The target was the transcription antitermination protein NusB from Pseudomonadota.

Target sequence: MSAAERSTPLDKSRSRRRLARELALKGVYQWLLTGHDLAAIEQQLAEEADFPHTDHLLMLELLRTAIRHADAFRAKLAPFSRRAITDLDPIEHAILLIAAAEFAGHPETNHRVIIDEAIELAKRYGADEGYKFVNGVLDRFAKRERAVEFTSRS

Starting binder sequence: NRRRSERLSPPGLPFLMGIQFLLGQGVSEEEVMREAEELAKEMSPDEAEEFLELVEKLIEEHRKRKAQ

The predicted pose of the binder on its target:
């Protein structure tokens, strides 16, 4: 089976959105570590090899929303984290901020998609078992932020 | 009063993101520093200084978590 037969328009759209979340992670992680301003981070991300292949609108919305509203998102996430947000591994911290931003700005994206993508990032970049922590926090966060999505599954 | 870099070099960022994974897998801090110093040779002096300071910071954070 050729590579072209395994790549449909829907598969390409999912790949571009997955890459957008990954690039947003790189940006938020850099921000957490360095405090560089948002414009400088956006310029650095535009130099990434994967940048031409991403969903640019999603990437920029996630990056900007996560950084600009980080204090509010930390406060919303804190009740569901057994560790203080300030003590989190920077990878886990950045993943949670990005997921919170997607929950807030993209009601068209089902909570299961947002959580599954966050878990995949945690598996790729995070410490062992970190994805379980991310999953536990976001499962409870989603029930609060997306209650409508849960009432149809009784 | 040295000014901080406005942004990280693209090769440096993926390395930083992997440090806690590598340390968790048992790669020594010495080996992590050795690899970081090789990458820093491809950076400007200001970028290299900031990059290596961040590597040291992430190693120290790992020590603190391990001590807990």
């Amino acid at each position: 089976m050729s590579a072209a037969e395994r790549s449909t328009p829907l598969d390409k759209s999912r790949s571009r959105r997955r890459l957008a979340r990954e690039l947003a992670l790189k940006g938020v992680y850099q921000w957490l570590l360095t405090g560089h301003d948002l414009a400088a981070i956006e310029q650095q991300l535009a130099e990434e090899a994967d940048f031409p292949h991403t969903d640019h609108l999603l990437m920029l919305e996630l990056l900007r929303t996560a950084i600009r509203h980080a204090d509010a998102f930390r406060a919303k996430l804190a009740p569901f984290s057994r560790r203080a947000i300030t003590d989190l591994d920077p990878i886990e911290h950045a993943i949670l901020l990005i997921a919170a931003a997607e929950f807030a700005g993209h009601p068209e994206t089902n909570h299961r998609v947002i959580i599954d993508e966050a878990i995949e990032l945690a598996k790729r970049y995070g410490a062992d078992e970190g994805y379980k922590f991310v999953n536990g926090v976001l499962d409870r966060f989603a029930k609060r932020e997306r209650a409508v999505e849960f009432t149809s599954r009784s | 009063n040295r000014r901080r870099s406005e942004r990280l070099s693209p090769p440096g960022l993926p390395f930083l993101m992997g440090i806690q994974f590598l340390l968790g897998q048992g790669v020594s801090e010495e080996e992590v520093m050795r690899e970081a110093e090789e990458l820093a040779k491809e950076m400007s002096p200001d970028e290299a200084e900031e990059f290596l300071e961040l590597v040291e910071k992430l190693i120290e954070e790992h020590r603190k978590r391990k001590a807990q």

All structures and binding outcomes below were computed, and none was measured experimentally.

## Step 1

Glu50Pro with Leu58Lys underperformed the starting design in silico. In the binder's third helix, Glu50 had hydrogen-bonded to target His36 and Leu58 had packed against target Leu33. The variant could not be placed reliably. Proline can disrupt a helix and lysine suits a nonpolar contact poorly, so either edit could have been responsible.

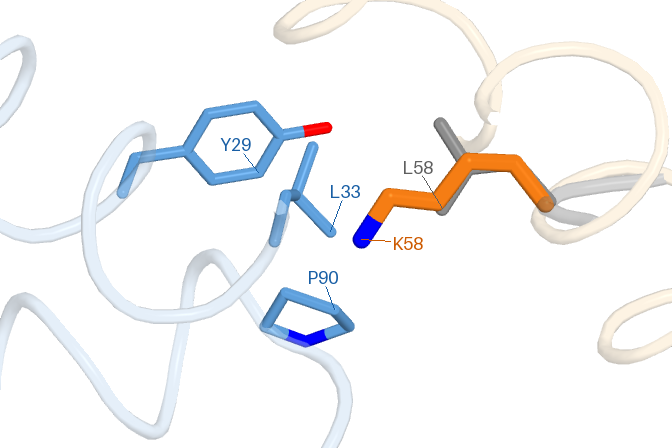
Leu58Lys overlaid on the earlier pose near Tyr29, Leu33 and Pro90, with the old side chain gray, the new one orange and target residues blue. Dashes in these pictures mark polar contacts in a single prediction; the discussion ignores those that don't recur across predictions.

## Step 2

Glu6Arg with Leu13Trp was predicted to weaken binding. Loop residue Glu6 had made a backbone hydrogen bond to target His36, while Leu13, in the first helix, had rested against target Lys26, Tyr29 and Gln30. No dependable pose emerged. Tryptophan may have been too bulky, although its effect was not isolated.

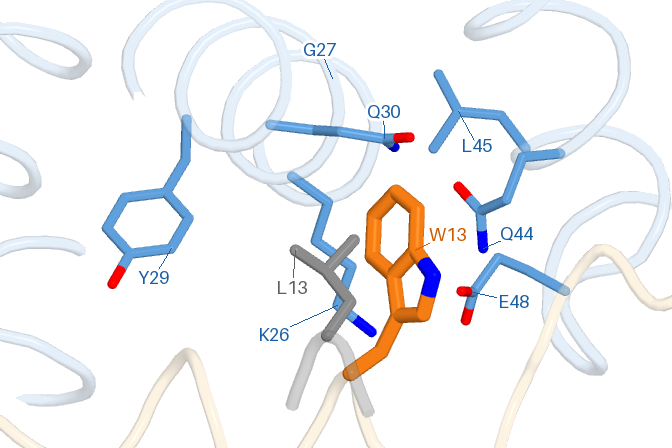
Leu13Trp overlaid on the earlier pose near target Lys26, Tyr29 and Gln30.

## Step 3

Leu16Val alone underperformed in silico. Leu16, in the first helix, had contacted target Leu33 and hydrogen-bonded through its backbone to target Tyr29. Valine is shorter and less favorable in helices, which may explain why the variant's placement was uncertain.

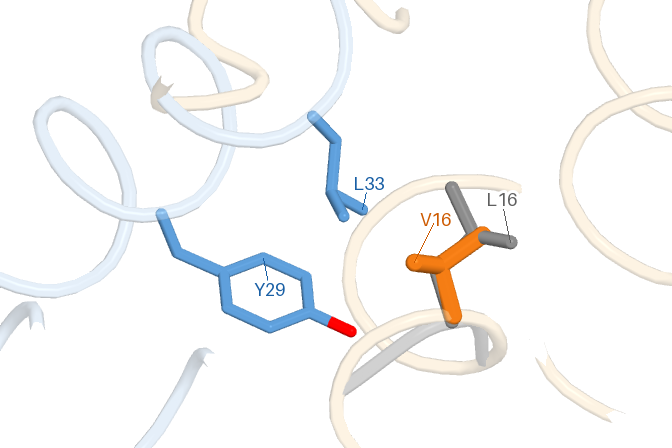
Leu16Val overlaid on the earlier pose beside target Tyr29 and Leu33.

## Step 4

Gln20Asn with Lys57Arg left predicted binding essentially unchanged. In the first helix, Asn20 hydrogen-bonded to target Asp89, which glutamine had only packed against. In the third, Arg57 bonded to the backbone of target Leu33, where lysine had made no stable contact. These bonds brought no net benefit, and the starting design remained the current lead.

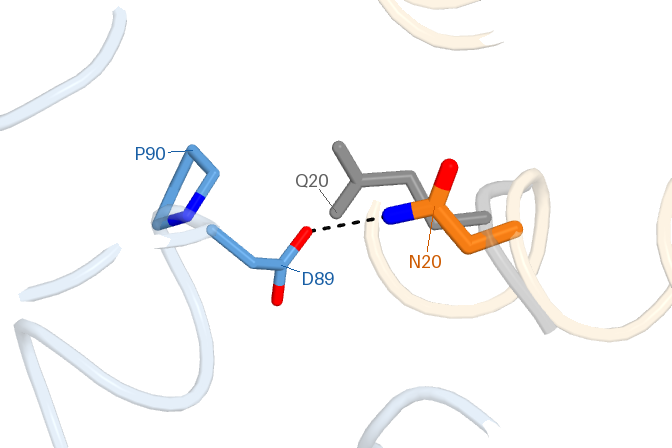
Gln20Asn beside target Asp89 and Pro90.

## Step 5

Gln20Asn with Glu61Lys was predicted to strengthen binding greatly and became the current lead. Asn20 now hydrogen-bonded to target Tyr29 and Asp89 and packed against Tyr29 and Ile91. In the third helix, Glu61 had lacked a lasting contact, whereas Lys61 bonded to the backbone of target Thr86 and lay against Pro90. The contrast with step 4 suggested a role for lysine, whose charge may suit this acidic region, but the edits could have acted together.

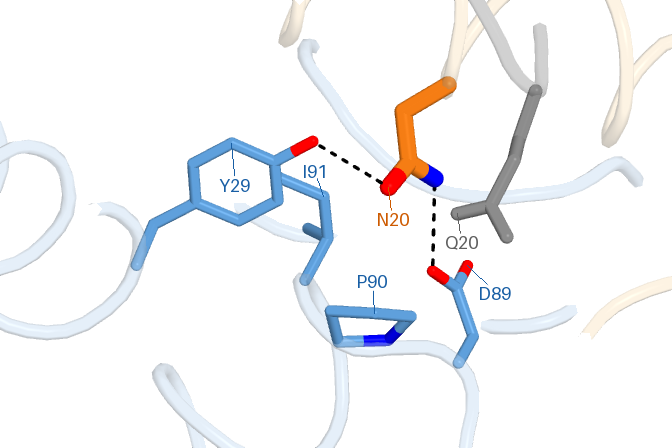
Gln20Asn among target Tyr29, Asp89, Pro90 and Ile91.

## Step 6

Leu16Val, applied to the current lead, underperformed by a wide margin in silico. Leu16 had retained its backbone bond to target Tyr29, but valine again gave no reliable pose. Nonpolar character alone was apparently insufficient at this position.

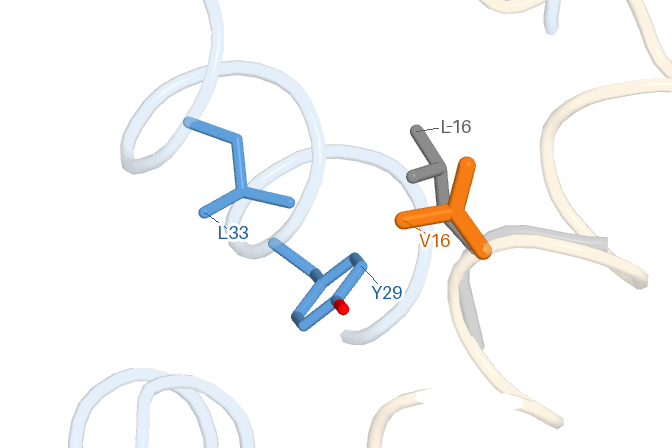
Leu16Val beside target Tyr29 and Leu33.

## Step 7

Ser9Ala with Pro10Phe far outperformed the current lead in silico and replaced it. In the binder's N-terminal loop, Ala9 only grazed target Gln44, against which serine had packed. Pro10 had made no persistent contact, but Phe10 packed against target Gln30 and His36 and formed a backbone hydrogen bond to Gln44. Phenylalanine supplies both a broad ring and the backbone NH that proline lacks, a plausible but unseparated contribution to the gain.

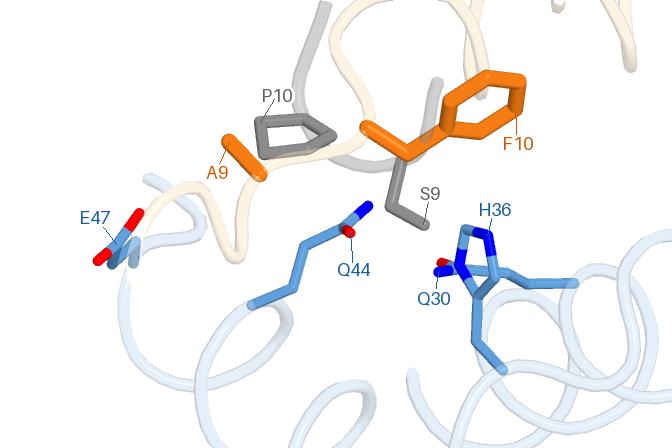
Ser9Ala and Pro10Phe near target Gln30, His36 and Gln44, with the old binder overlaid on the new pose.

## Step 8

Gln25Glu was predicted to weaken binding. Gln25, in the first helix, had hydrogen-bonded to the backbone of target Gly126 and packed against Asp128. Glu25 kept neither contact, and binder Asn20 shifted from target Tyr29 toward Tyr125 and Gly126. Glutamate lacks the amide's hydrogen-bond donor and was probably repelled by Asp128.

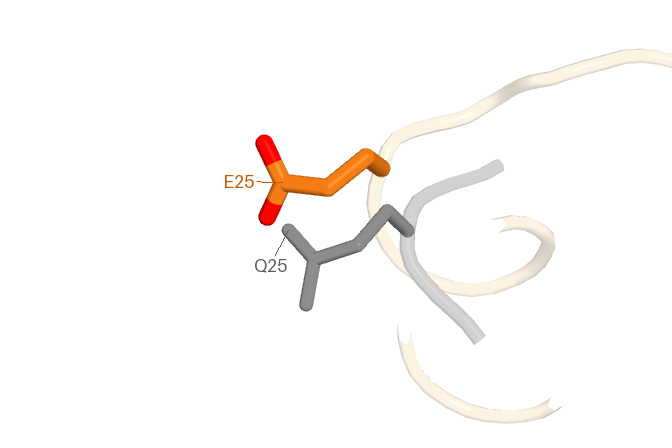
Gln25Glu with the old binder overlaid on the new pose and no target residue close enough to draw.

## Step 9

Phe21Tyr outperformed the current lead in silico and was carried forward. Both rings packed against target Tyr125 from the first helix, and the added hydroxyl showed no hydrogen bond to the target. Elsewhere, binder Phe10 gained contact with target Thr34 as Leu54 lost it, and binder Lys57 settled against target Leu33. The contacts did not clearly explain the improvement.

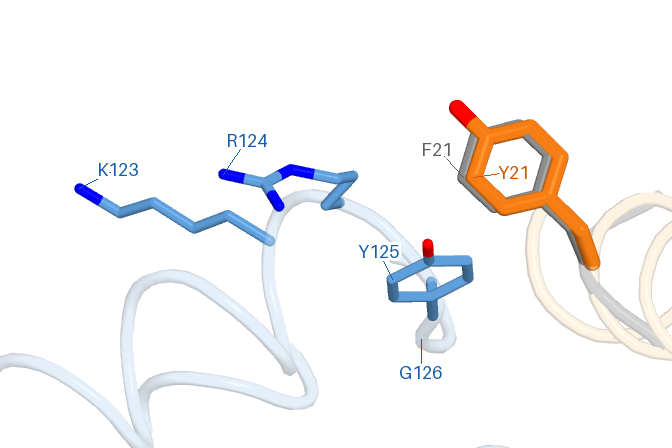
Phe21Tyr near target Arg124, Tyr125 and Gly126.

## Step 10

Ala9Glu with Asn20Gln was predicted to weaken binding sharply. Ala9 had by then packed against target His36 and made a backbone bond to Gln44, whereas Glu9 merely brushed Gln44. Gln20 preserved the hydrogen bonds to target Tyr29 and Asp89, though binder Leu16 lost its packing against Tyr29 and Leu33. The pattern hinted that a larger, charged residue disturbed the loop, without clearing Gln20.

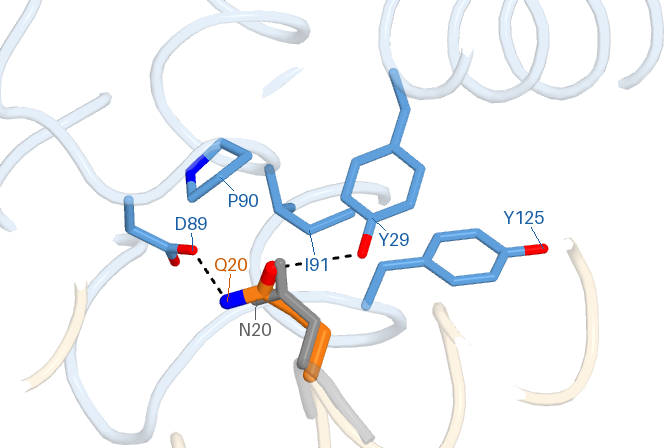
Asn20Gln among target Tyr29, Asp89 and Ile91.

## Step 11

Leu8Ile with Gln68Glu underperformed in silico. Leu8 had packed against target Gln44 and Glu47, but Ile8 made only glancing contact with Ala40 and Gln44, and neighboring Ala9 lost its hold on the target. At the binder's C-terminus, Glu68 traded a hydrogen bond to target Asp87 for a salt bridge with Arg83. Isoleucine's branching near the backbone may have unsettled the loop, outweighing any benefit from that bridge.

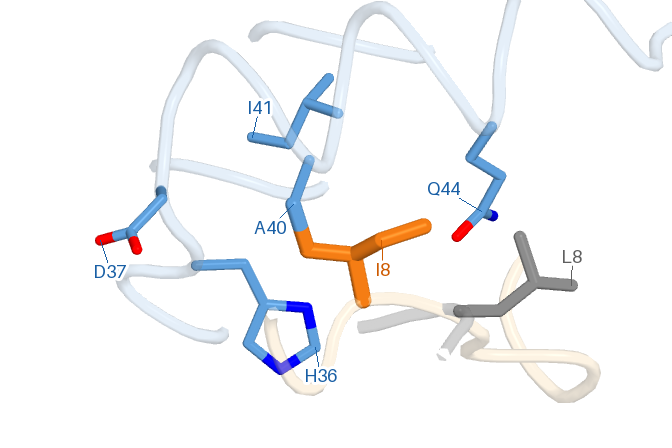
Leu8Ile near target His36, Ala40 and Gln44, with the old binder overlaid on the new pose.

## Step 12

A large loss of binding was predicted for Leu58Tyr. Leu58 had sat against target Leu33 and Pro90, and the variant had no trustworthy pose. Together with step 1, this suggested that the site preferred a nonpolar side chain of moderate size.

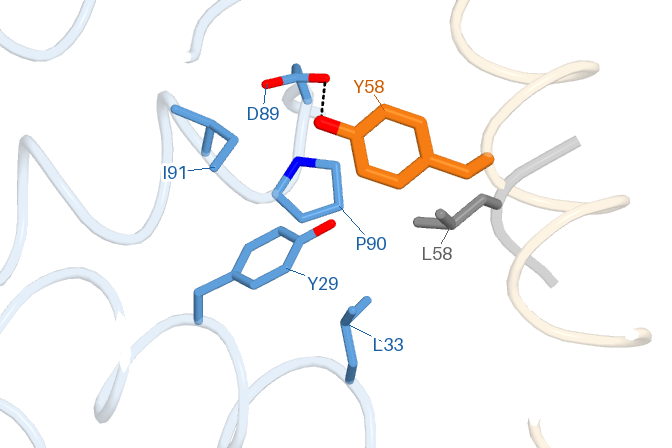
Leu58Tyr near target Tyr29, Leu33 and Pro90.

## Step 13

Leu13Asp with Lys57Asp underperformed severely in silico. Leu13 had packed against target Lys26, Tyr29 and Gln30, while Lys57 had contacted Leu33 and bonded to its backbone. The complex could not be modelled with confidence. Short, charged aspartate was probably unable to replace either the packing of leucine or the reach and donor group of lysine.

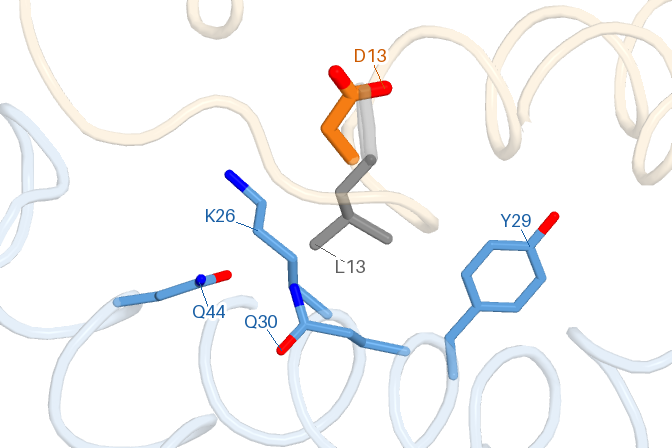
Leu13Asp near target Lys26, Tyr29 and Gln30.

## Step 14

Arg7Ser with Asn20Met was predicted to weaken binding substantially. Loop residue Arg7 had only skimmed target Gln43, and Ser7 made no stable contact. Met20 packed against target Asp89 but lost asparagine's hydrogen bonds to Tyr29 and Asp89, which its side chain could not reproduce. Binder Leu8 and Ala9 also lost packing contacts, so both edits may have contributed.

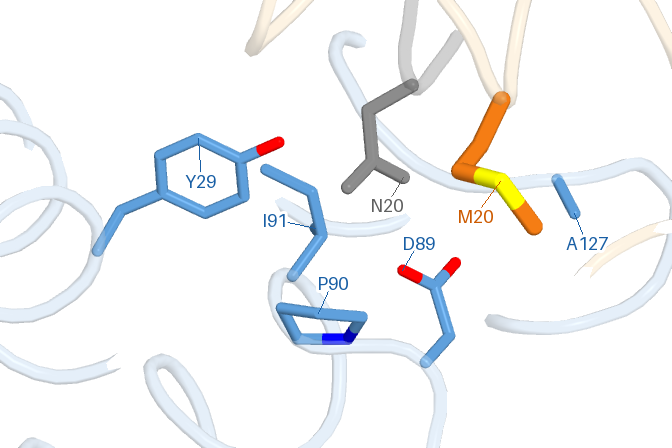
Asn20Met near target Tyr29, Asp89 and Ile91.

## Step 15

In silico, Leu13Phe with Leu54Asn heavily underperformed the current lead. The edits replaced the leucine lying against target Lys26, Tyr29 and Gln30 and a third-helix leucine that packed against Leu33. The resulting pose was unreliable. Crowding at position 13 or added polarity at position 54 could have accounted for the loss.

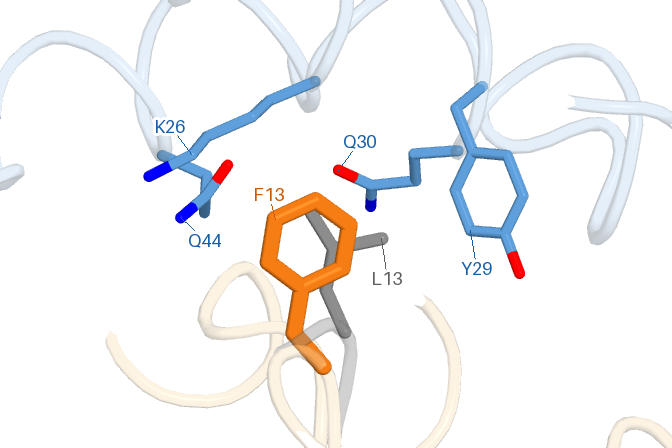
Leu13Phe near target Lys26, Tyr29 and Gln30.

## Step 16

Arg4Tyr with Lys61Ser was predicted to weaken binding greatly. Loop residue Arg4 had formed a salt bridge with target Glu47, and Lys61 had engaged target Thr86 and Pro90. Neither replacement held a contact, and the binder shifted. Tyrosine lacked the charge and serine the length, which probably loosened separate parts of the interface.

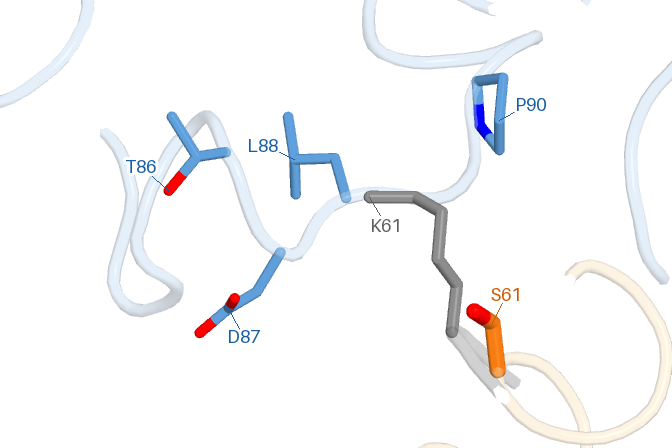
Lys61Ser near target Thr86, Asp87 and Pro90.

## Final design

The best design was the lead from step 9, carrying Ser9Ala, Pro10Phe, Gln20Asn, Phe21Tyr and Glu61Lys. It far outperformed the starting design in silico, with a confidently predicted interface.

Final binder sequence: NRRRSERLAFPGLPFLMGINYLLGQGVSEEEVMREAEELAKEMSPDEAEEFLELVEKLIEKHRKRKAQ

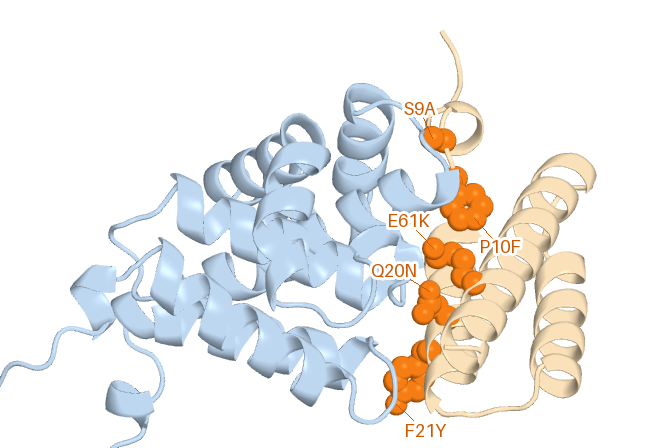
The final complex, with the target pale blue, the binder pale orange and side chains that differ from the start as orange spheres.

## What the predictions favored

The predictions favored a nonpolar center, with binder Leu13, Leu16 and Met17 around target Tyr29, and Leu16, Leu54 and Leu58 against target Leu33. In the loop, they favored Leu8, a small Ala9 and an aromatic Phe10 along target Gln30, Thr34, His36 and Gln44.

Around this center, the preferred binder residues were Asn20 bonding to target Tyr29 and Asp89, Tyr21 against Tyr125, and a neutral Gln25 beside Gly126 and Asp128. Long, positive side chains appeared to suit binder positions 4, 57 and 61, facing target Glu47, Leu33 and Thr86, respectively.

The clearest edits to avoid, each tested alone, were valine at 16, glutamate at 25 and tyrosine at 58. Paired edits also argued, less directly, against aromatic or charged residues at 13, isoleucine at 8, glutamate at 9 and a nonpolar side chain at 20.